Student: The target is the bacterial sulfur carrier protein ThiS: MNITVNGESKELEESVTVATLMDQLGYTGNIGAVAVNMSFIPSDKYRETVLKEGDEVEILAPVCGG

The starting design is an antibody Fv: VH: QVQLVQSGAEVRKPGASVKVSCKASGDTSSYRAFSWVRQAPGQGLEWMGSILPVNGVTAYAQKFQGRVTITADESTSTAYMELSSLRSEDTAIYYCARSGKYTLVEDSWGKGTLVTVSS VL: DIQMTQSPSTLSASIGDRVTITCRASEGIRNRLAWYQQKPGKAPKLLIYKASSLESGAPSRFSGSGSGTDFTLTISSLQPDDFATYYCQQLSLRTSTFGGGTKLEIK

Predicted starting complex, target first:
């Protein structure tokens, strides 16, 4: 399936969650903000939020090694 | 319903800084973002930046990057906006707004704080 | 930054008219657009979110349409309470931009 992350296309396996996406992109911990289709996703909802074809994902996080 | 109470009007000289506060009541969710939007006399709305209180993550309009600092105190549901190196064109009404729960859209607005920058 | 071009800047209309205000984005923003109403001396009030969803409590004579770059706010039958300035806004986590506004005046 295809989604956008911060305006750039990403191809993912079907039924990928926000949690899995964040892990694949190298984000750790709950140091940023995530929105899917203009809705904030709380960090405790990352594992239950399943991405769909055409979803618009925005991630805002500090640039650091943490 | 959410109510936003902003601090009072401010007068400053060019080169100074100003800090405006915005206290939310009614719903204290840390996932309701605070945004700051200003409006100069006779002009349109201008987004300055936003903060998500749960983790303090901010976003700033490019125009204000380096001059604006937005902070939040999660325990008191209060956001602050500080604008430095003031110029006469910074004279405006400064609104705080708060997003709906789990949304980016500004569904609640404060009454605004007039900041006047004059010699 | 994404530019939002709103037109017309001023519109004169009569009670009962169908009114159309447009907003154009400099790049595609899907449905990441809201519409606000502002009366003199007051804070803006949300009318439409996600381009076409009517905010709770907003009058049903307001509707929004469009996606991508071209968006329209329509008032189906203008009422006295509708004379105000209207703003569109594009929204994202990283940035936001308002249109220049449309002042709707009584003819």
């Amino acid at each position: 399936m295809n989604i956008t992350v911060n305006g750039e296309s990403k191809e993912l396996e079907e039924s990928v969650t926000v949690a899995t996406l964040m892990d694949q992109l190298g984000y750790t911990g709950n140091i940023g903000a995530v929105a899917v289709n203009m809705s904030f996703i709380p960090s405790d909802k990352y594992r239950e939020t399943v991405l769909k074809e055409g979803d618009e994902v925005e991630i805002l996080a500090p640039v650091c090694g943490g | 319903q959410v109510q936003l109470v902003q601090s009072g009007a401010e007068v400053r000289k060019p080169g100074a800084s100003v800090k405006v506060s915005c206290k939310a009541s009614g719903d204290t969710s840390s996932y309701r973002a605070f945004s700051w939007v200003r409006q100069a006399p006779g002009q349109g709305l201008e987004w300055m930046g936003s903060i998500l209180p749960v983790n303090g993550v901010t976003a700033y309009a490019q125009k204000f990057q380096g001059r604006v600092t937005i902070t939040a105190d999660e325990s008191t549901s209060t956001a602050y906006m500080e604008l430095s190196s003031l110029r006469s064109e910074d004279t405006a009404i400064y609104y705080c707004a708060r997003s709906g729960k789990y949304t980016l859209v500004e569904d609640s607005w404060g009454k605004g704080t007039l900041v006047t920058v004059s010699s | 930054d994404i530019q939002m071009t709103q037109s017309p800047s001023t519109l004169s209309a009569s009670i009962g008219d169908r009114v159309t205000i447009t907003c154009r984005a400099s790049e595609g923003i899907r449905n990441r657009l809201a519409w606000y109403q502002q009366k003199p001396g007051k804070a803006p009030k949300l009318l439409i979110y996600k381009a076409s969803s009517l905010e709770s409590g907003a009058p049903s004579r307001f509707s929004g349409s469009g996606s991508g770059t071209d968006f329209t706010l329509t008032i189906s039958s203008l009422q006295p309470d509708d004379f105000a300035t209207y703003y569109c806004q594009q929204l994202s986590l990283r940035t936001s931009t308002f249109g220049g506004g449309t002042k709707l005046e009584i003819k």

How does it sit?

Tutor: It covers a patch of strands and loops. On the heavy-chain side, Y31 and Y102 rest against target P42, while A33, L52 and L104 surround target F40. Light-chain L93 lies across target A33 to A35 and E58 to L60, and light-chain R32 forms a salt bridge with target E56. Numbering is sequential along each chain. All structures and effects on binding here are computed, not measured.

Student: If the binder carries light-chain R30Y and L93Y, does its predicted binding get stronger?

Tutor: No, it weakens instead. R30 hydrogen-bonds to the target's G54 backbone and touches its E56, while L93 packs against the strands and makes a backbone hydrogen bond to target E58. The candidate has no reliable pose, so I can only infer that losing a positive charge near E56, or crowding the leucine's site, may hurt.

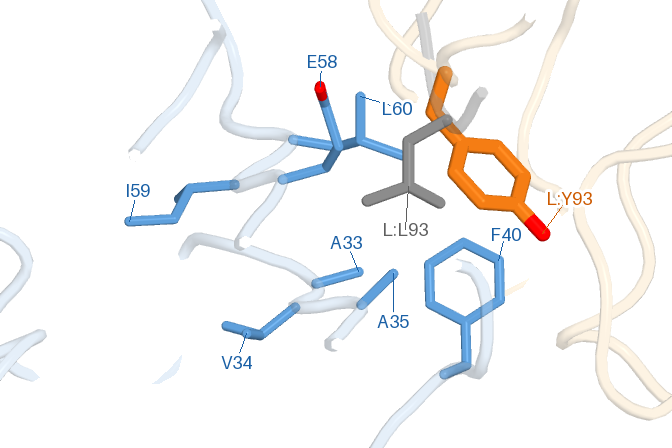
Light-chain L93Y near target A33 to A35, F40 and E58 to L60, with the old side chain gray, the new one orange and the target's residues blue. Dashes in these pictures mark polar contacts in a single prediction; the discussion ignores those that don't recur across predictions.

Student: Tighter or looser modelled binding after heavy-chain Y102I and light-chain L93N?

Tutor: Looser. Y102 pairs its backbone with target F40 and leans on target P42. Isoleucine removes that ring, and asparagine puts a polar amide in L93's largely hydrophobic site. Either could cost packing, but the new pose is too uncertain to say.

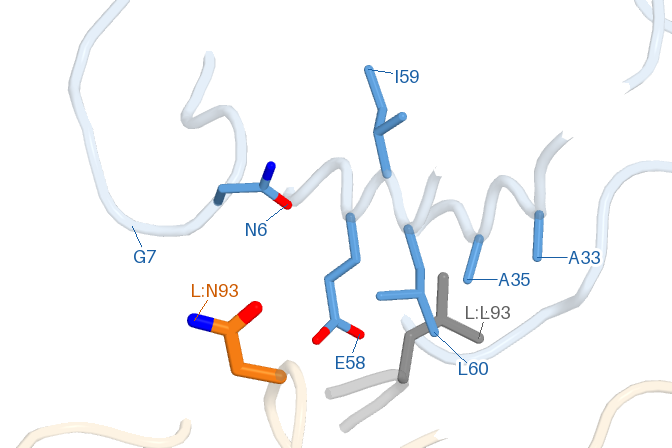
Light-chain L93N laid onto the earlier pose, near target A33, A35 and E58 to L60.

Student: True or false: heavy-chain Y31Q and T103L change predicted binding very little.

Tutor: True. Q31 gives up the tyrosine's packing on target P42 but adds hydrogen bonds to target G32 and Y46. L103 packs against target A35, M38, F40, E58 and L60, where threonine only grazed the surface. However, the pose shifts, and heavy-chain A33 and L52 leave target F40. Gains and losses seem to cancel, so the starting design stays.

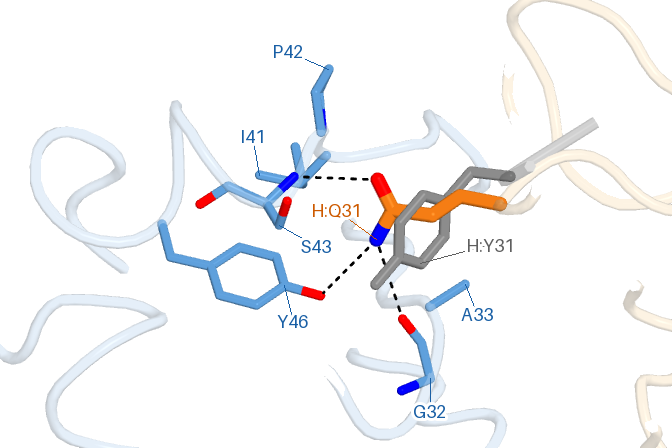
Heavy-chain Y31Q near target G32, P42, S43 and Y46, with the old binder laid onto the new pose.

Student: Is my colleague right that heavy-chain A33F with T58A is expected to bind more poorly?

Tutor: No, it is expected to bind more strongly, and becomes the best design so far. Heavy-chain position 33 still touches target F40, now with an aromatic ring that can cover more than a methyl group. Heavy-chain T58 only brushed target L60, and alanine makes no lasting contact. Light-chain R94 also reaches target N6, though heavy-chain Y31 loses its hydrogen bond. Ring packing is a plausible cause, but the substitutions come together.

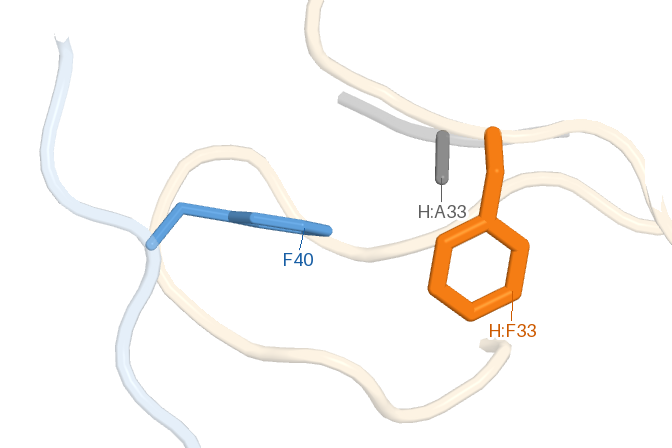
Heavy-chain A33F beside target F40.

Student: Is the predicted effect of heavy-chain F33S with light-chain K50R beneficial, detrimental or neutral?

Tutor: Detrimental. Serine removes the ring from beside target F40. K50 packs on target M38 and hydrogen-bonds to target S39; arginine keeps the charge but has a broader tip. No dependable pose emerges to separate these effects.

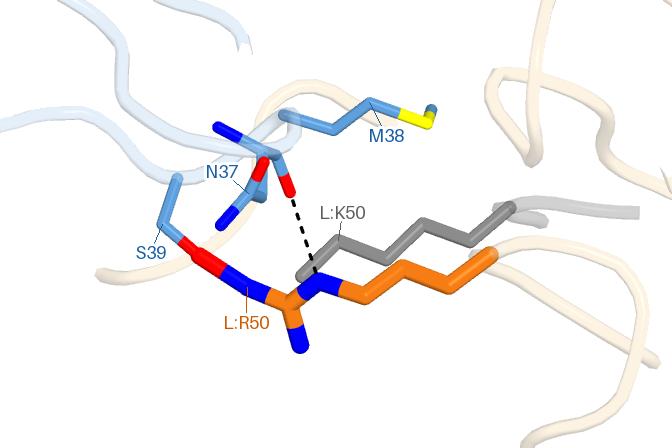
Light-chain K50R near target N37, M38 and S39.

Student: Does light-chain R32E with L93V improve on the best design so far?

Tutor: No, it is predicted to be a large step backward. R32E replaces the salt-bridge partner of target E56 with another acid, which should repel it. Valine is hydrophobic but may be too short to fill L93's place. Both are inferences, since the candidate cannot be placed with confidence.

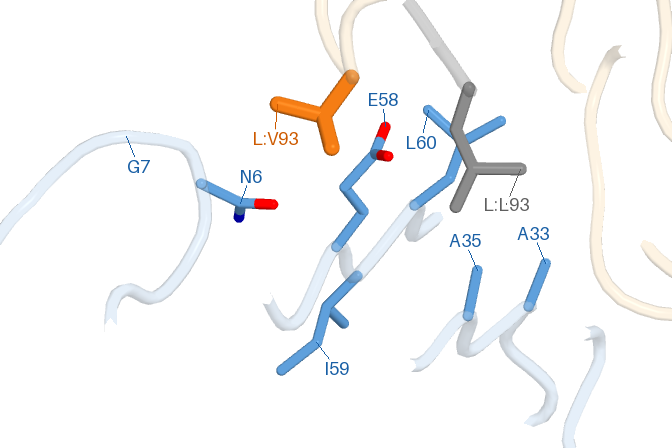
Light-chain L93V laid onto the earlier pose, near target A33, A35 and E58 to L60.

Student: With heavy-chain V54T and N55Q, would binding be expected to strengthen?

Tutor: No, it is expected to stay about the same. T54 loses valine's packing on target I31. N55 hydrogen-bonds to the target's L60 backbone and touches its P62, whereas Q55 bonds to and packs on its G32. The amide finds another backbone partner, which may explain the tolerance. Neither substitution is kept.

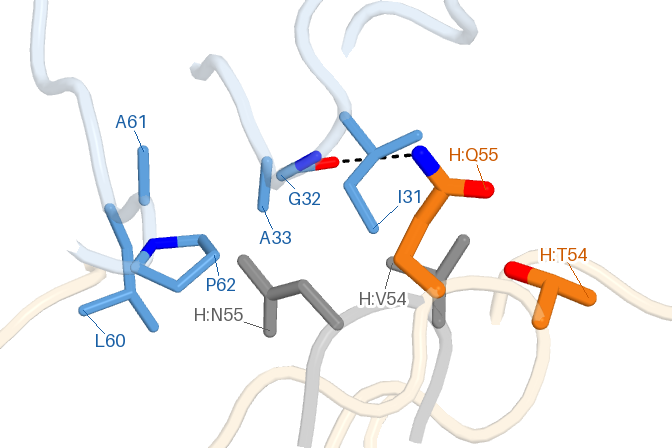
Heavy-chain N55Q and V54T near target I31, G32, L60 and P62.

Student: Do heavy-chain N55F and light-chain S92G make predicted binding tighter or looser?

Tutor: Looser. Phenylalanine cannot make the side-chain hydrogen bond that asparagine or glutamine offers. S92 only skims target E58, but glycine could make its loop floppier. Without a trustworthy pose, the cause stays open.

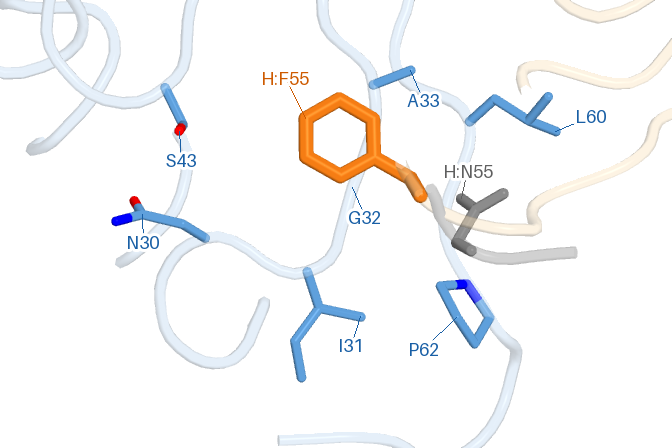
Heavy-chain N55F near target G32, L60 and P62.

Student: True or false: heavy-chain V57I and E106M leave modelled binding almost unchanged.

Tutor: False; it improves, and this becomes the best design so far. I57 keeps valine's packing on target L60, A61 and P62 and also reaches target G32. Heavy-chain N55 gains a hydrogen bond to the target's N30 backbone. Heavy-chain position 106 has no stable contact either way. The extra carbon at 57 may fill space, though removing an acid could also help against this acidic target.

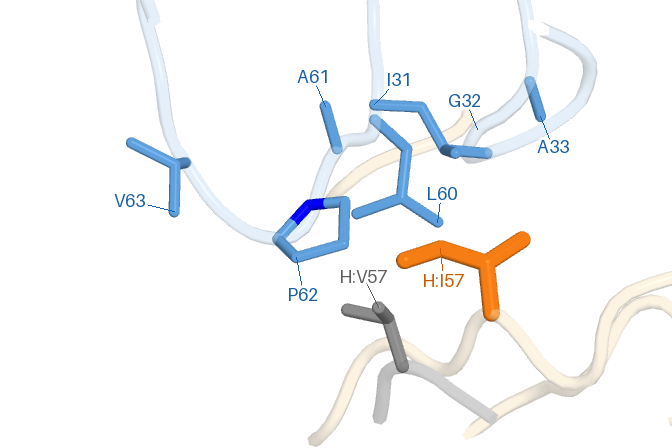
Heavy-chain V57I near target G32, L60, A61 and P62.

Student: My colleague expects heavy-chain T103P with L104N to bind more poorly. Is that so?

Tutor: No, the prediction is stronger binding, so both carry forward. T103 and L104 make only glancing contacts at this stage. P103 now packs on target F40, while N104 has no steady partner. The loop rearranges: heavy-chain K101 takes over the backbone pairing with F40 from heavy-chain Y102, which moves from target P42 to M38 and S39. Proline may stabilize this shape, but its share is not isolated.

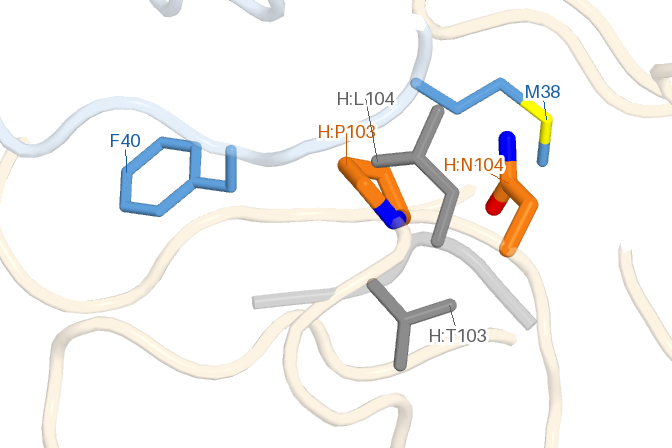
Heavy-chain T103P and L104N near target M38 and F40, with the old binder laid onto the new pose.

Student: Which label fits light-chain N31L with L93Q: beneficial, detrimental or neutral?

Tutor: Strongly detrimental, by prediction. N31 hardly meets target M38, whereas L93 is well packed against target A33, V34 and E58 to L60. I suspect the polar glutamine suits that site poorly, but there is no credible pose to check.

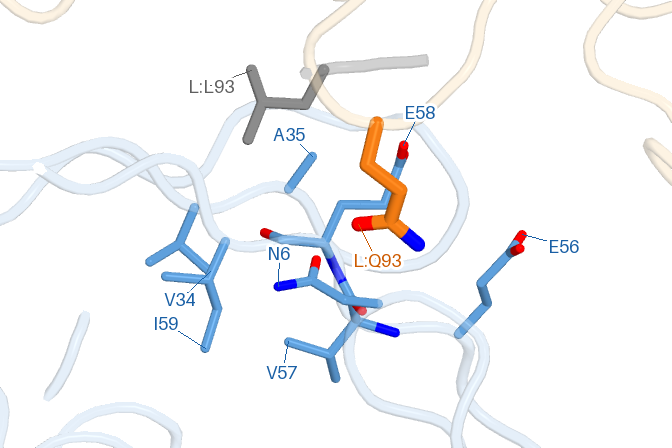
Light-chain L93Q laid onto the earlier pose, near target V34, A35, E58 and I59.

Student: Is light-chain R30S with L93F a predicted improvement?

Tutor: No, it is a large step backward. In the best design so far, R30 hydrogen-bonds to target T4 and forms a salt bridge with target E56. Serine manages only a hydrogen bond to E56. F93 keeps the backbone bond to target E58 but trades target I59 for A35. The lost charge pair and the altered fit could both contribute.

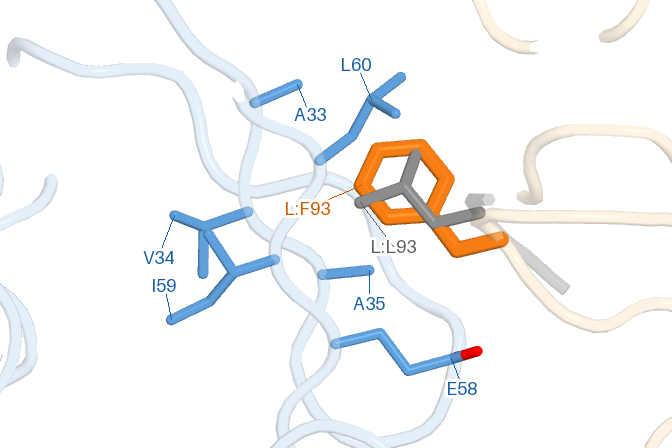
Light-chain L93F near target A33 to A35 and E58 to L60.

Student: If the binder carries heavy-chain L52M and light-chain R30F, does computed binding get stronger?

Tutor: No, it weakens greatly. M52 keeps target F40 and adds target A33. F30 still touches target E56, but the salt bridge and the bond to target T4 vanish. Heavy-chain Y31, I57 and P103 also lose packing, and a new salt bridge from light-chain R32 to target E58 does not appear to compensate.

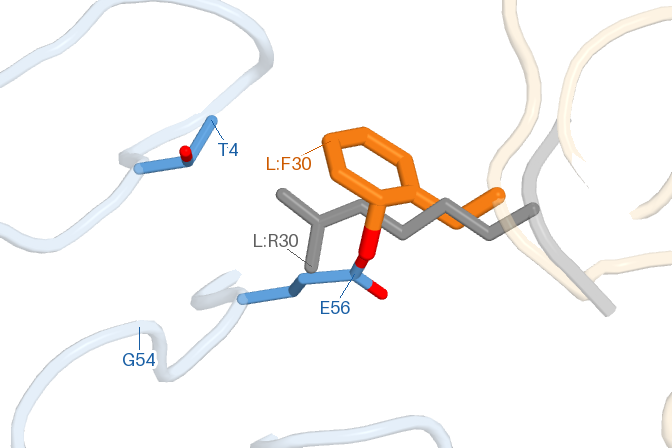
Light-chain R30F near target T4, G54 and E56.

Student: Tighter or looser predicted binding after heavy-chain Y31S and light-chain L93G?

Tutor: Much looser. Y31 covers target F40 and P42, and L93 fills its site on the strands. Both substitutions strip away large side chains, probably leaving gaps, although the candidate has no well-defined pose.

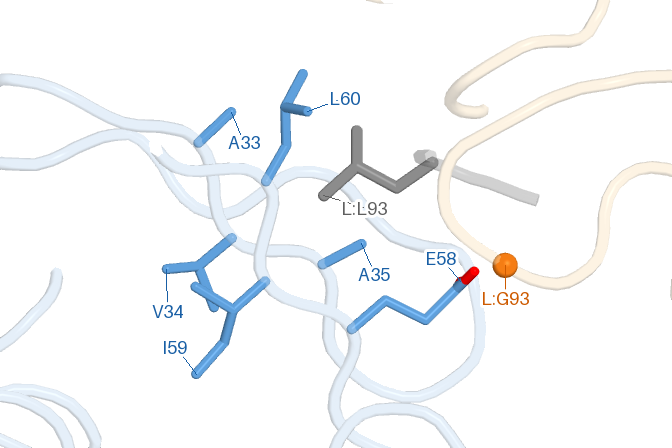
Light-chain L93G laid onto the earlier pose, near target A33 to A35 and E58 to L60.

Student: True or false: heavy-chain Y102W and light-chain L93F barely change predicted binding.

Tutor: False; it deteriorates sharply. W102 keeps target M38 but loses target S39. F93 again trades target I59 for A35, and this time loses the backbone bond to target E58. Light-chain R32 gains a salt bridge to E58, but light-chain R30 releases target T4 and light-chain K50 leaves target M38. The larger rings may disturb the fit.

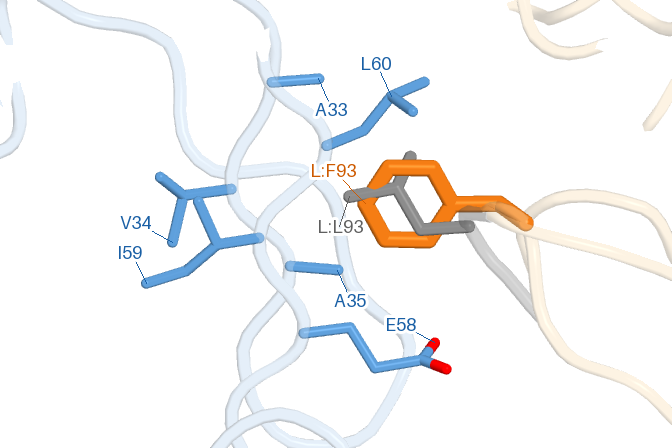
Light-chain L93F, from the candidate with heavy-chain Y102W, near target A33 to A35 and E58 to L60.

Student: Which design is best overall?

Tutor: The one with heavy-chain A33F, V57I, T58A, T103P, L104N and E106M and the original light chain. It is predicted to bind far better than the start, with moderate confidence in its interface.

Its sequence is: VH: QVQLVQSGAEVRKPGASVKVSCKASGDTSSYRFFSWVRQAPGQGLEWMGSILPVNGIAAYAQKFQGRVTITADESTSTAYMELSSLRSEDTAIYYCARSGKYPNVMDSWGKGTLVTVSS VL: DIQMTQSPSTLSASIGDRVTITCRASEGIRNRLAWYQQKPGKAPKLLIYKASSLESGAPSRFSGSGSGTDFTLTISSLQPDDFATYYCQQLSLRTSTFGGGTKLEIK

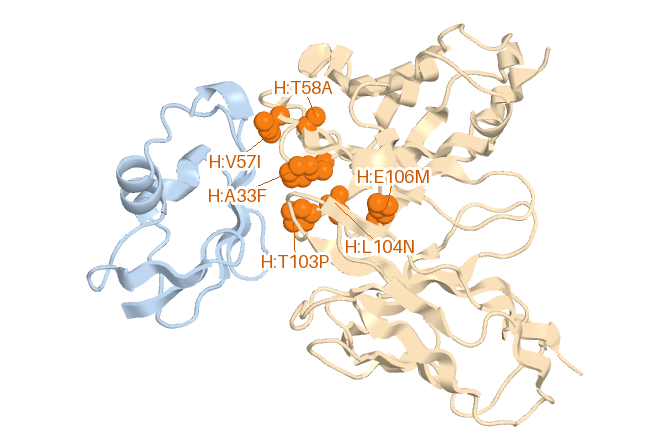
The final complex, with the target pale blue, the binder pale orange and side chains that differ from the start as orange spheres.

Student: What does this target want from a binder?

Tutor: The predictions favor hydrophobic cover for target F40, from heavy-chain Y31, F33, L52 and P103, with backbone pairing from heavy-chain K101. They favor heavy-chain I57 against target L60 to P62, an amide at heavy-chain 55 to reach the target's backbone, and heavy-chain Y102 and light-chain K50 and L91 around target M38. Target E56 is best served by light-chain R30 and R32, and the neighboring strands by leucine at light-chain 93.

They argue against removing or reversing those positive charges, shrinking the rings beside target F40, or replacing light-chain L93, since smaller, polar and aromatic replacements all appear in poorer candidates. Every candidate carries a pair of substitutions, so these preferences for single positions remain inferences.